# Tuning a minibinder against the core-binding domain of XerC

Target, the core-binding domain of the tyrosine recombinase XerC from Pelotomaculum thermopropionicum: MYVHIDNFLVYLRVEKNASPRTTESYQKDLFHGLDYFASRLGKEDHAIVPSDIDHRIFRHYLAHMQKQGLARATMARRLAAWRSFYRYLY

Starting minibinder, 92 residues: PRIDRLSRRDIRLFRALEAAARTATPAQVERGLDALERRLDRLRARTDSERVPIRLAIEYLDVLEASAGRRPSRDPGAVEREISRIVRELLA

A model of the two together, with the target as the first chain:
Amino acid sequence: MYVHIDNFLVYLRVEKNASPRTTESYQKDLFHGLDYFASRLGKEDHAIVPSDIDHRIFRHYLAHMQKQGLARATMARRLAAWRSFYRYLY
Amino acid sequence: PRIDRLSRRDIRLFRALEAAARTATPAQVERGLDALERRLDRLRARTDSERVPIRLAIEYLDVLEASAGRRPSRDPGAVEREISRIVRELLA
């Protein structure tokens, strides 16, 4: 997963001309989710591949963020980062 | 039969659910997501493609993101009718 995320961040900077602030925000949002997925799957972060992620894990991730009391905008932004990443992988 | 892409009917249903989720109640969102998950499971079971599961995740995330940013509807009866229609068609 790390290699795929790094490639996506390079893609954003180089191909989409995203600012350092924008790429840093994507990085933070994606790694927040990856930490959660690693905990839930019982895997090391570096061992997670995209095929390990079942779509249901994102529903659980949303519920996890809701329990933490995060603002709706923050939760939507984090899910949108993962959607953008998956569109890049597609 | 095996699939290597989503049908236009399914894509239209997923987009309709995404739109409805923007103004659905939490209970309506839960019903929509339950039906969507069942549909995605059936589609995933019918593919050997590596791309289809990524596409299913994108479609699912579209609905989740819409639900996370939801605002109350001015016409809750219309939302209920639309969610009920989408659920029936997803489960068909």
């Amino acid at each position: 997963m790390y290699v795929h995320i790094d490639n996506f961040l390079v893609y954003l900077r180089v191909e989409k001309n995203a600012s350092p602030r924008t790429t840093e925000s994507y990085q933070k949002d994606l790694f927040h989710g990856l930490d959660y997925f690693a905990s839930r799957l019982g895997k090391e972060d570096h061992a997670i591949v995209p095929s390990d992620i079942d779509h249901r894990i994102f529903r659980h991730y949303l519920a996890h963020m809701q329990k933490q009391g995060l603002a709706r905008a923050t939760m939507a932004r984090r899910l949108a980062a993962w959607r953008s990443f998956y569109r890049y992988l597609y | 039969p095996r699939i290597d892409r989503l049908s236009r009917r399914d894509i239209r249903l997923f987009r309709a659910l995404e739109a409805a989720a923007r103004t659905a109640t939490p209970a309506q969102v839960e019903r929509g997501l339950d039906a969507l998950e069942r549909r995605l499971d059936r589609l995933r079971a019918r593919t050997d493609s590596e791309r289809v599961p990524i596409r299913l995740a994108i479609e699912y995330l579209d609905v989740l993101e819409a639900s996370a940013g939801r605002r109350p509807s001015r016409d809750p009866g219309a939302v209920e009718r639309e969610i009920s229609r989408i659920v029936r068609e997803l489960l068909a």

The site is largely helical and rich in arginine. Binder helix 2 faces target H55, R56 and R59, while helix 3 runs across target F58, A76, W82, R83, Y86 and Y90.

All structures and effects here come from comparing computed models, not from measurement. Each variant is judged against the reference, the best design so far. Target residues are labelled as such; all others belong to the binder.

## 1. D34E

Q: Is predicted binding impaired by D34E?

A: No, it's preserved, and the reference stays. On helix 2, D34 forms a salt bridge with target R59, whereas E34 finds no lasting partner. E30 also loses its bridge to that arginine, but new contacts, including R44 with target D54, may compensate.

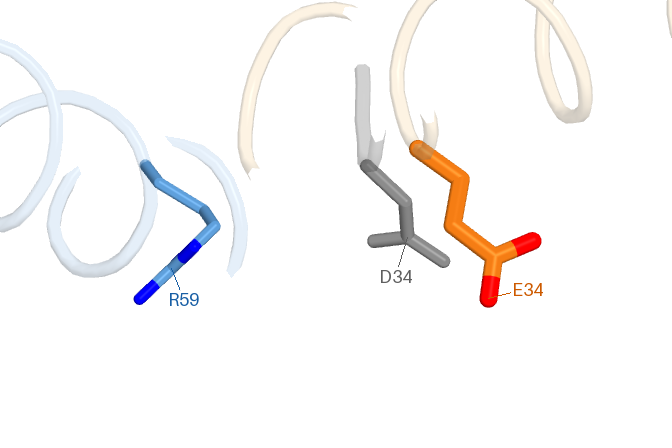
D34E near target R59, with the old side chain gray, the new one orange and the target blue. These views use one predicted model apiece and draw its polar contacts as dashes; a bond that most other predictions lack is treated as absent in the text.

## 2. R70D

Q: Is R70D likely to strengthen binding?

A: No, it is predicted to be neutral and is not kept. Loop residue R70 makes a backbone hydrogen bond with target R72 despite their like charges; D70 only grazes it. R71 now approaches that arginine, perhaps replacing one repulsion with another.

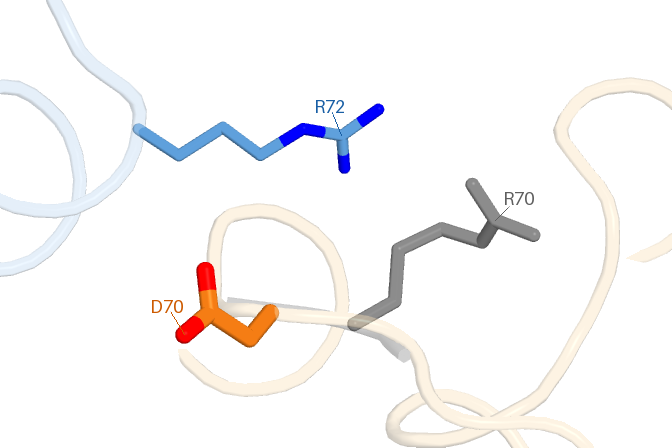
R70D beside target R72.

## 3. E65Y

Q: For E65Y, in which direction, if any, does predicted binding move?

A: Sharply downward, so the reference stays. On helix 3, E65 lies against target A76 and A80 and pairs with target R83. The variant cannot be placed reliably; a tyrosine ring may be too bulky for this spot.

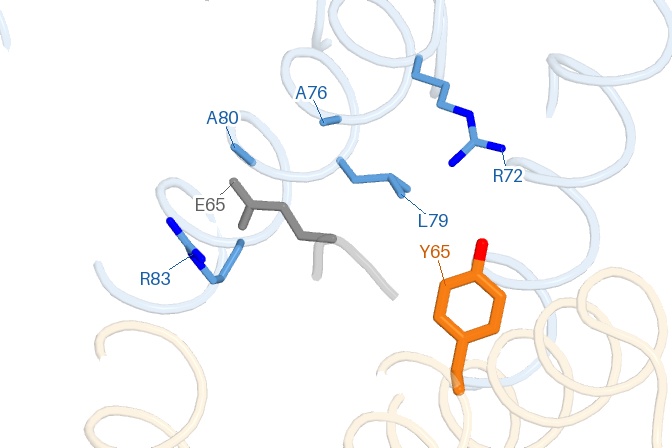
E65Y laid onto the reference pose, near target A76, A80 and R83.

## 4. S67V

Q: Does S67V enhance modelled binding?

A: Yes, it does, and this variant becomes the reference. S67 on helix 3 only brushes target L62, whereas valine rests against it. A nonpolar side chain plausibly suits that leucine better than a hydroxyl does. R70 also no longer holds its charge near target R72.

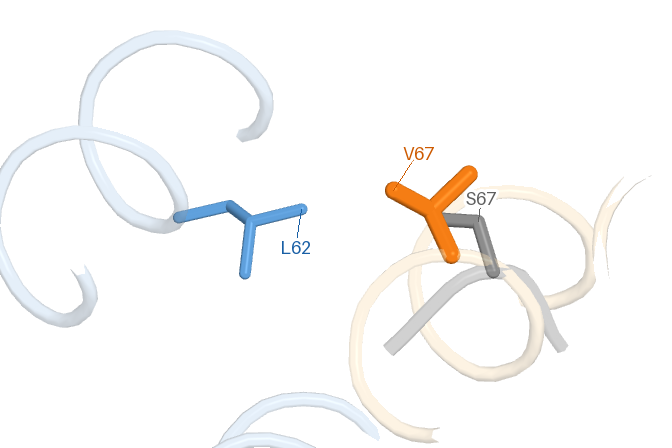
S67V beside target L62.

## 5. D41P/E65A/R71Q

Q: Does D41P/E65A/R71Q gain or lose predicted affinity against the reference?

A: It loses heavily and is dropped. In the reference, D41 and E65 form salt bridges with target R56 and R83 respectively, and R71 sits near target R72. The variant has no dependable pose. Proline may distort helix 2, though no mutation is isolated here.

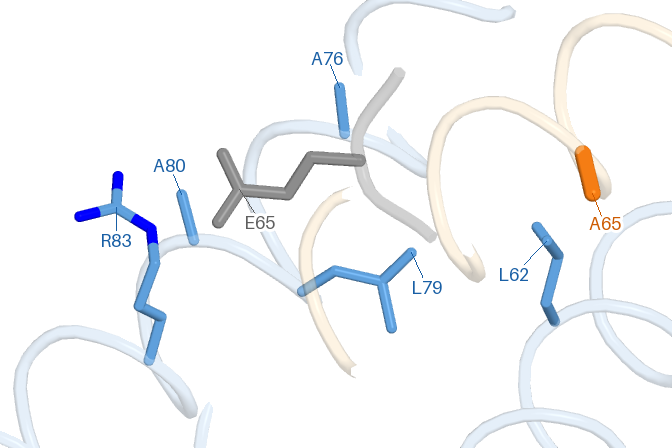
E65A laid onto the reference pose, near target L79, A80 and R83.

## 6. L33Q/R55M/R71E

Q: Could you tell me whether L33Q/R55M/R71E loses or gains computed affinity?

A: It loses a great deal, and the reference stands. Beforehand, L33 leans on target R59, R55 on target Y90, and R71 lies near target R72. Reversing that last charge looks favorable, but the variant's placement is too uncertain for contacts to explain the loss.

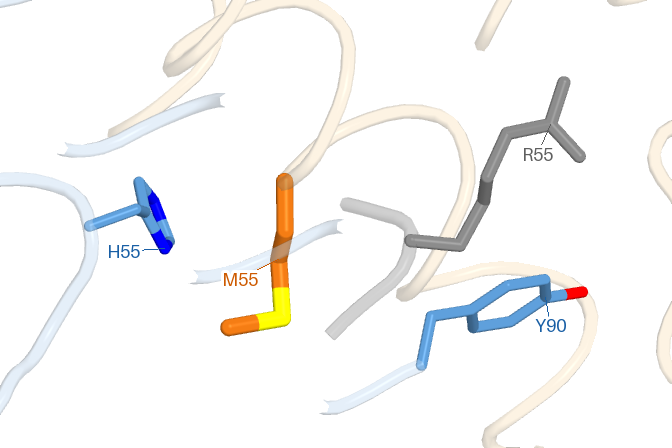
R55M laid onto the reference pose, with target H55 and Y90.

## 7. L40V

Q: Is modelled binding impaired by L40V?

A: Not at all; it's enhanced, and V40 joins V67 in the reference. Both leucine and valine touch target H55 from helix 2. The shorter side chain may let its neighbors settle closer: E37 now contacts that histidine, D41 hydrogen-bonds to it, and Y60 reaches target F58.

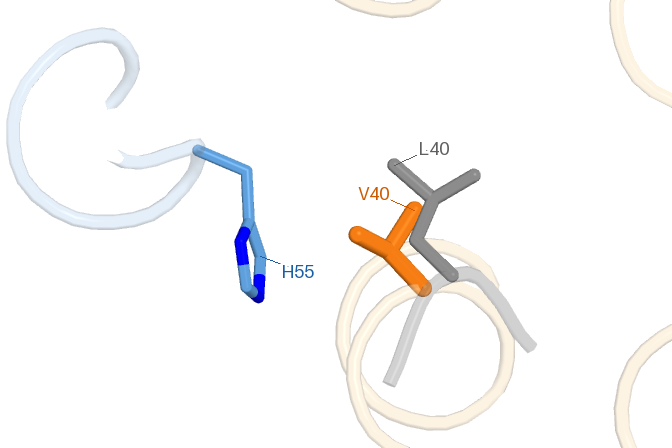
L40V beside target H55.

## 8. D62R

Q: Is D62R likely to strengthen binding?

A: No, it is predicted to weaken it severely and is discarded. D62 on helix 3 forms a salt bridge with target R83. With arginine, no trustworthy pose emerges, probably because a positive charge now faces target R83 and R87.

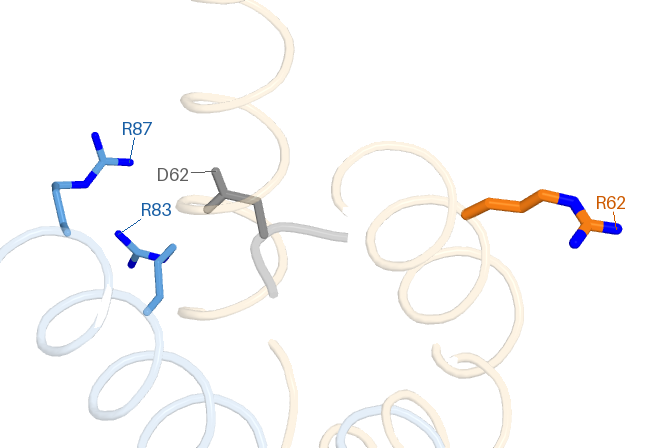
D62R laid onto the reference pose, near target R83 and R87.

## 9. V40L/I58Q/A68D

Q: Which way, if any, does V40L/I58Q/A68D shift computed binding?

A: Steeply downward, so none is kept. V40 contacts target H55; I58 nestles against target Y86, R87 and Y90; A68 meets target M75 and A76. The variant's pose is unresolved. Undoing L40V and making two nonpolar contacts polar could all contribute.

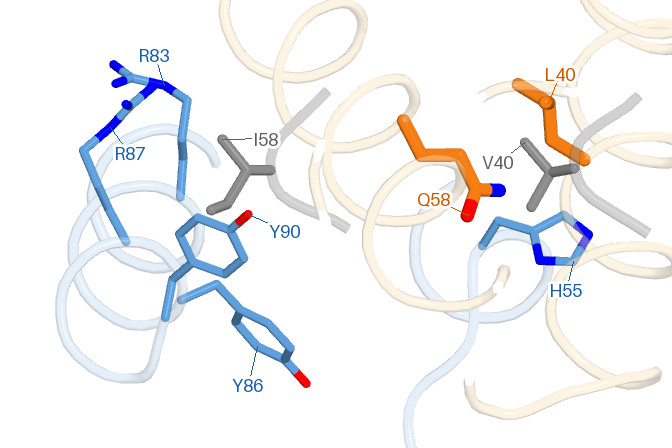
I58Q and V40L laid onto the reference pose, with target H55, Y86, R87 and Y90.

## 10. E65A

Q: Does E65A alone enhance predicted binding?

A: No, it is essentially unaltered, and E65 stays. Alanine gives up the salt bridge to target R83 and only skims target A76 and L79. That bridge therefore seems dispensable, which points to bulk in variant 3, and to the other mutations or their combination in variant 5.

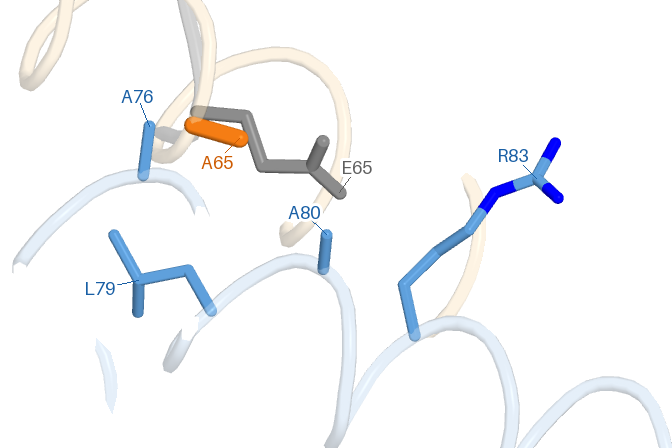
E65A near target A76, L79, A80 and R83.

## 11. R55D

Q: Compared with the reference, does R55D gain or lose modelled affinity?

A: It loses, so R55 stays. The arginine lies against target Y90 from helix 3. Aspartate hydrogen-bonds to that tyrosine instead, while I58 loses touch with it and Y60 leaves target F58. The new bond apparently cannot replace the lost packing.

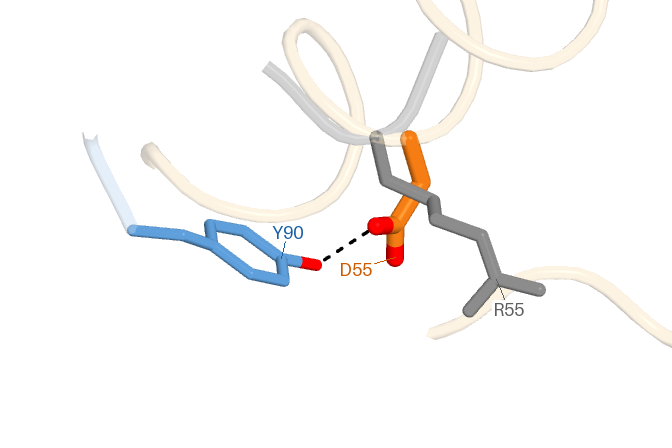
R55D beside target Y90.

## 12. E37W/D41S/L64Q

Q: Would you tell me whether E37W/D41S/L64Q loses or gains predicted affinity?

A: It loses substantially and is set aside. W37 touches target H55 and R56, and S41 keeps a hydrogen bond to the histidine, but the salt bridges from these positions to target R56 and R59 vanish. L64 covers target F58, R59 and L62, whereas Q64 hardly reaches the last. Lost charge pairing and lost packing may both matter.

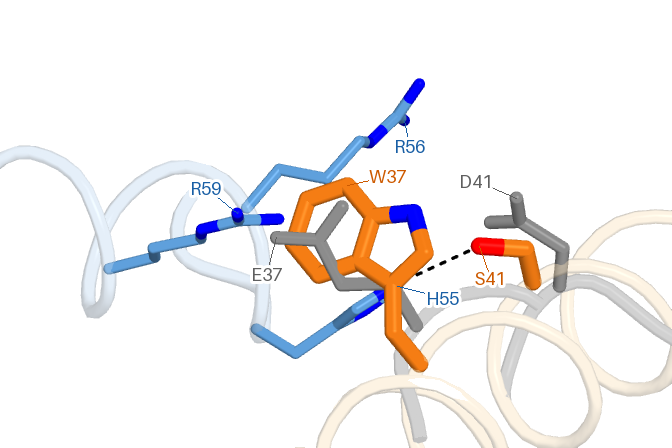
E37W and D41S near target H55, R56 and R59.

## 13. V79G

Q: Is computed binding impaired by V79G?

A: No, it's preserved, and the reference is unchanged. Neither valine nor glycine at this helix 4 position makes a lasting contact with the target, which probably explains the indifference.

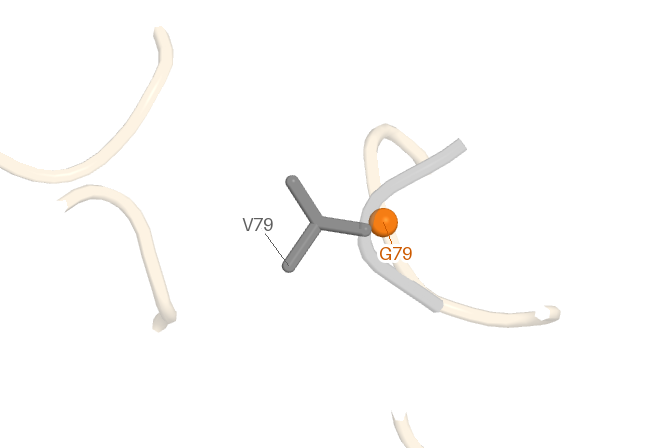
V79G, with no target residue close enough to draw.

## 14. E37D/R38E/D62Y

Q: Is E37D/R38E/D62Y likely to strengthen binding?

A: Yes, that is the prediction, and all three enter the reference. D37 keeps the salt bridge to target R59, trades the one to target R56 for packing, and adds a backbone hydrogen bond with target H55. R38 has no steady partner, while E38 brings a negative charge just within reach of target R56. Y62 stays against target R83, with a hydrogen bond replacing the salt bridge. Any of these could contribute.

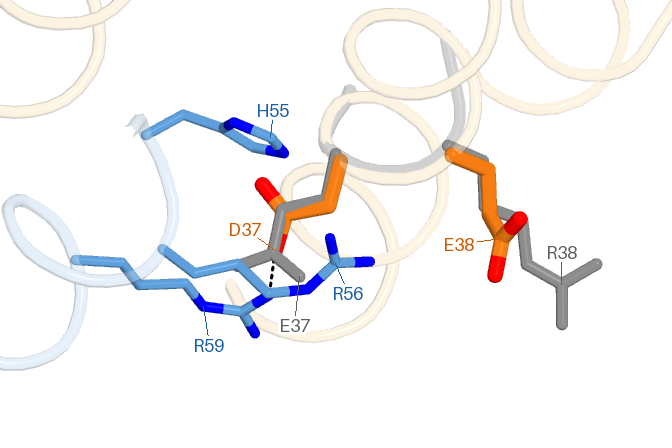
E37D and R38E near target H55, R56 and R59.

## 15. A68L

Q: For A68L, what is the direction of any change in predicted binding?

A: There is no clear change, so A68 stays. Alanine on helix 3 touches target M75 and A76; leucine also reaches target L62 and R72. However, V67 loses target L62 and Y62 loses its hydrogen bond to target R83, so gains and losses may cancel.

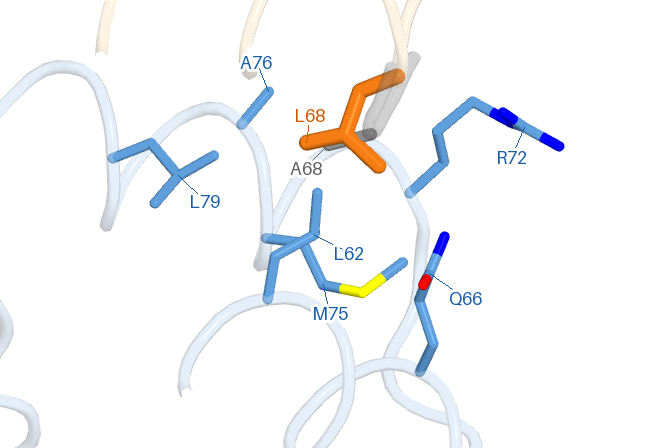
A68L among target L62, R72, M75 and A76.

## 16. R51K

Q: Does R51K enhance modelled binding?

A: No, it is about the same, and R51 remains. Both residues rest on target Y90 from helix 3, suggesting that either long, basic side chain can supply this contact.

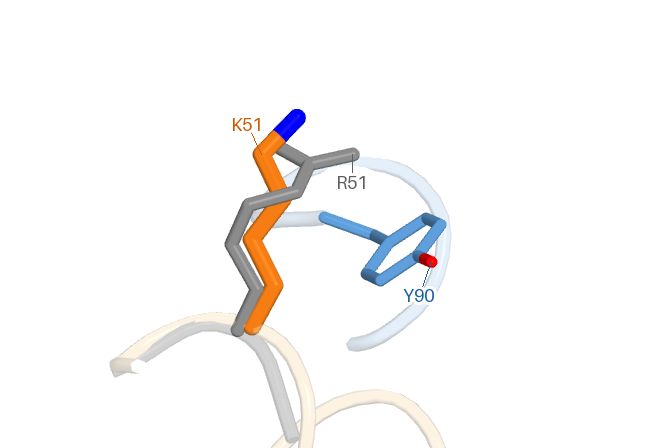
R51K beside target Y90.

## 17. I54M

Q: Does I54M gain or lose affinity in the prediction?

A: Neither; expected affinity is conserved, and I54 stays. On helix 3, methionine meets target Y86 and Y90 as isoleucine does, although I58 slips away from target R83. These rings seem to tolerate a more flexible nonpolar partner.

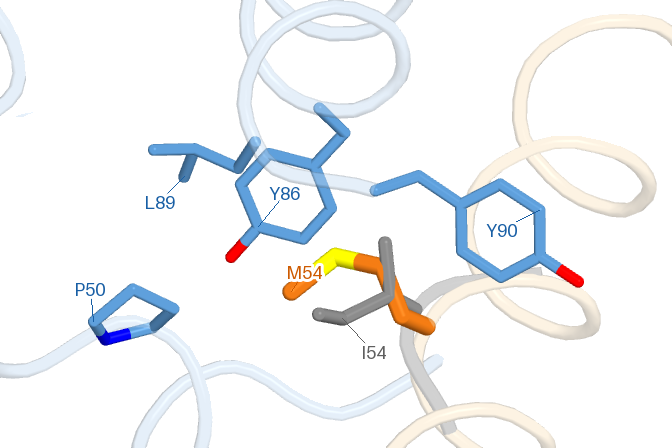
I54M near target P50, Y86, L89 and Y90.

## 18. I54V

Q: Could you say whether I54V loses or gains computed affinity?

A: Neither, so the reference holds. Valine keeps isoleucine's contacts with target Y86 and Y90 and adds target L89 without evident benefit. Nonpolar character may count for more here than exact shape.

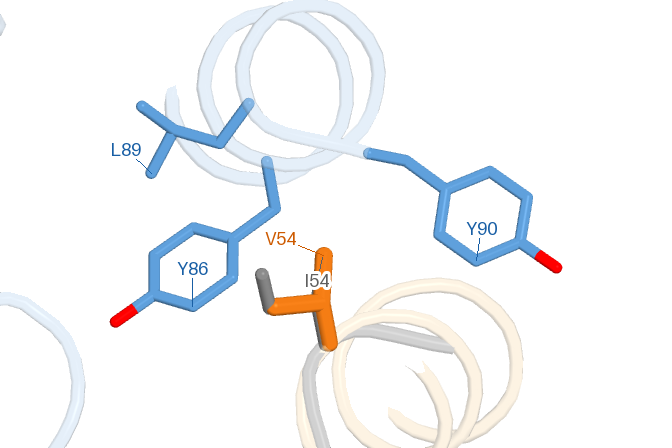
I54V near target Y86, L89 and Y90.

## 19. D37N/Y62R/E82R

Q: Is predicted binding impaired by D37N/Y62R/E82R?

A: Yes, greatly, and the reference stays. D37 pairs with target R59 and Y62 hydrogen-bonds to target R83, while E82 on helix 4 has no steady target partner. The variant yields no reliable pose. Each mutation makes the binder more positive, so repulsion is plausible, as with D62R, though none is isolated.

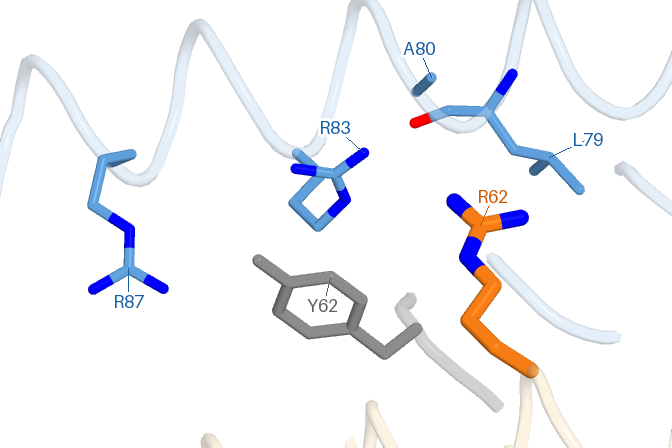
Y62R laid onto the reference pose, near target R83 and R87.

## What this target wants

The best design carries E37D/R38E/L40V/D62Y/S67V and is predicted to bind far better than the start.

Its sequence: PRIDRLSRRDIRLFRALEAAARTATPAQVERGLDALDERVDRLRARTDSERVPIRLAIEYLYVLEAVAGRRPSRDPGAVEREISRIVRELLA

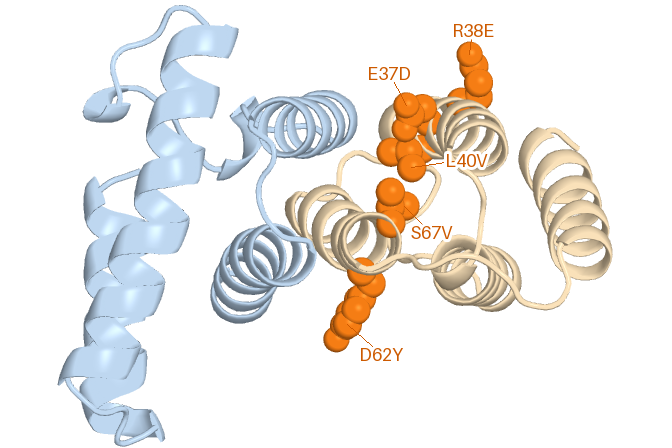
The final complex, with the target pale blue, the binder pale orange and side chains that differ from the start as orange spheres.

On helix 2, the predictions favor acidic residues facing target R56 and R59. E30, D34, D37 and D41 supply the salt bridges, although variant 1 suggests that some are replaceable. Beside target H55, position 40 does better with valine than leucine.

On helix 3, they favor a largely nonpolar face: I54 and I58 against target Y86 and Y90, L61 and L64 against target F58, and valine rather than serine at 67 against target L62. Position 55 prefers arginine to aspartate. Position 51 also accepts lysine, 54 methionine or valine, and 68 leucine. Near target R83, aspartate or tyrosine suits 62, and glutamate or alanine suits 65.

The predictions argue most directly against arginine at 62 and tyrosine at 65. With less certainty, because the mutations come in combinations, they also discourage proline in helix 2, removing the acids at 37 and 41, and polar replacements at 33, 58, 64 or 68.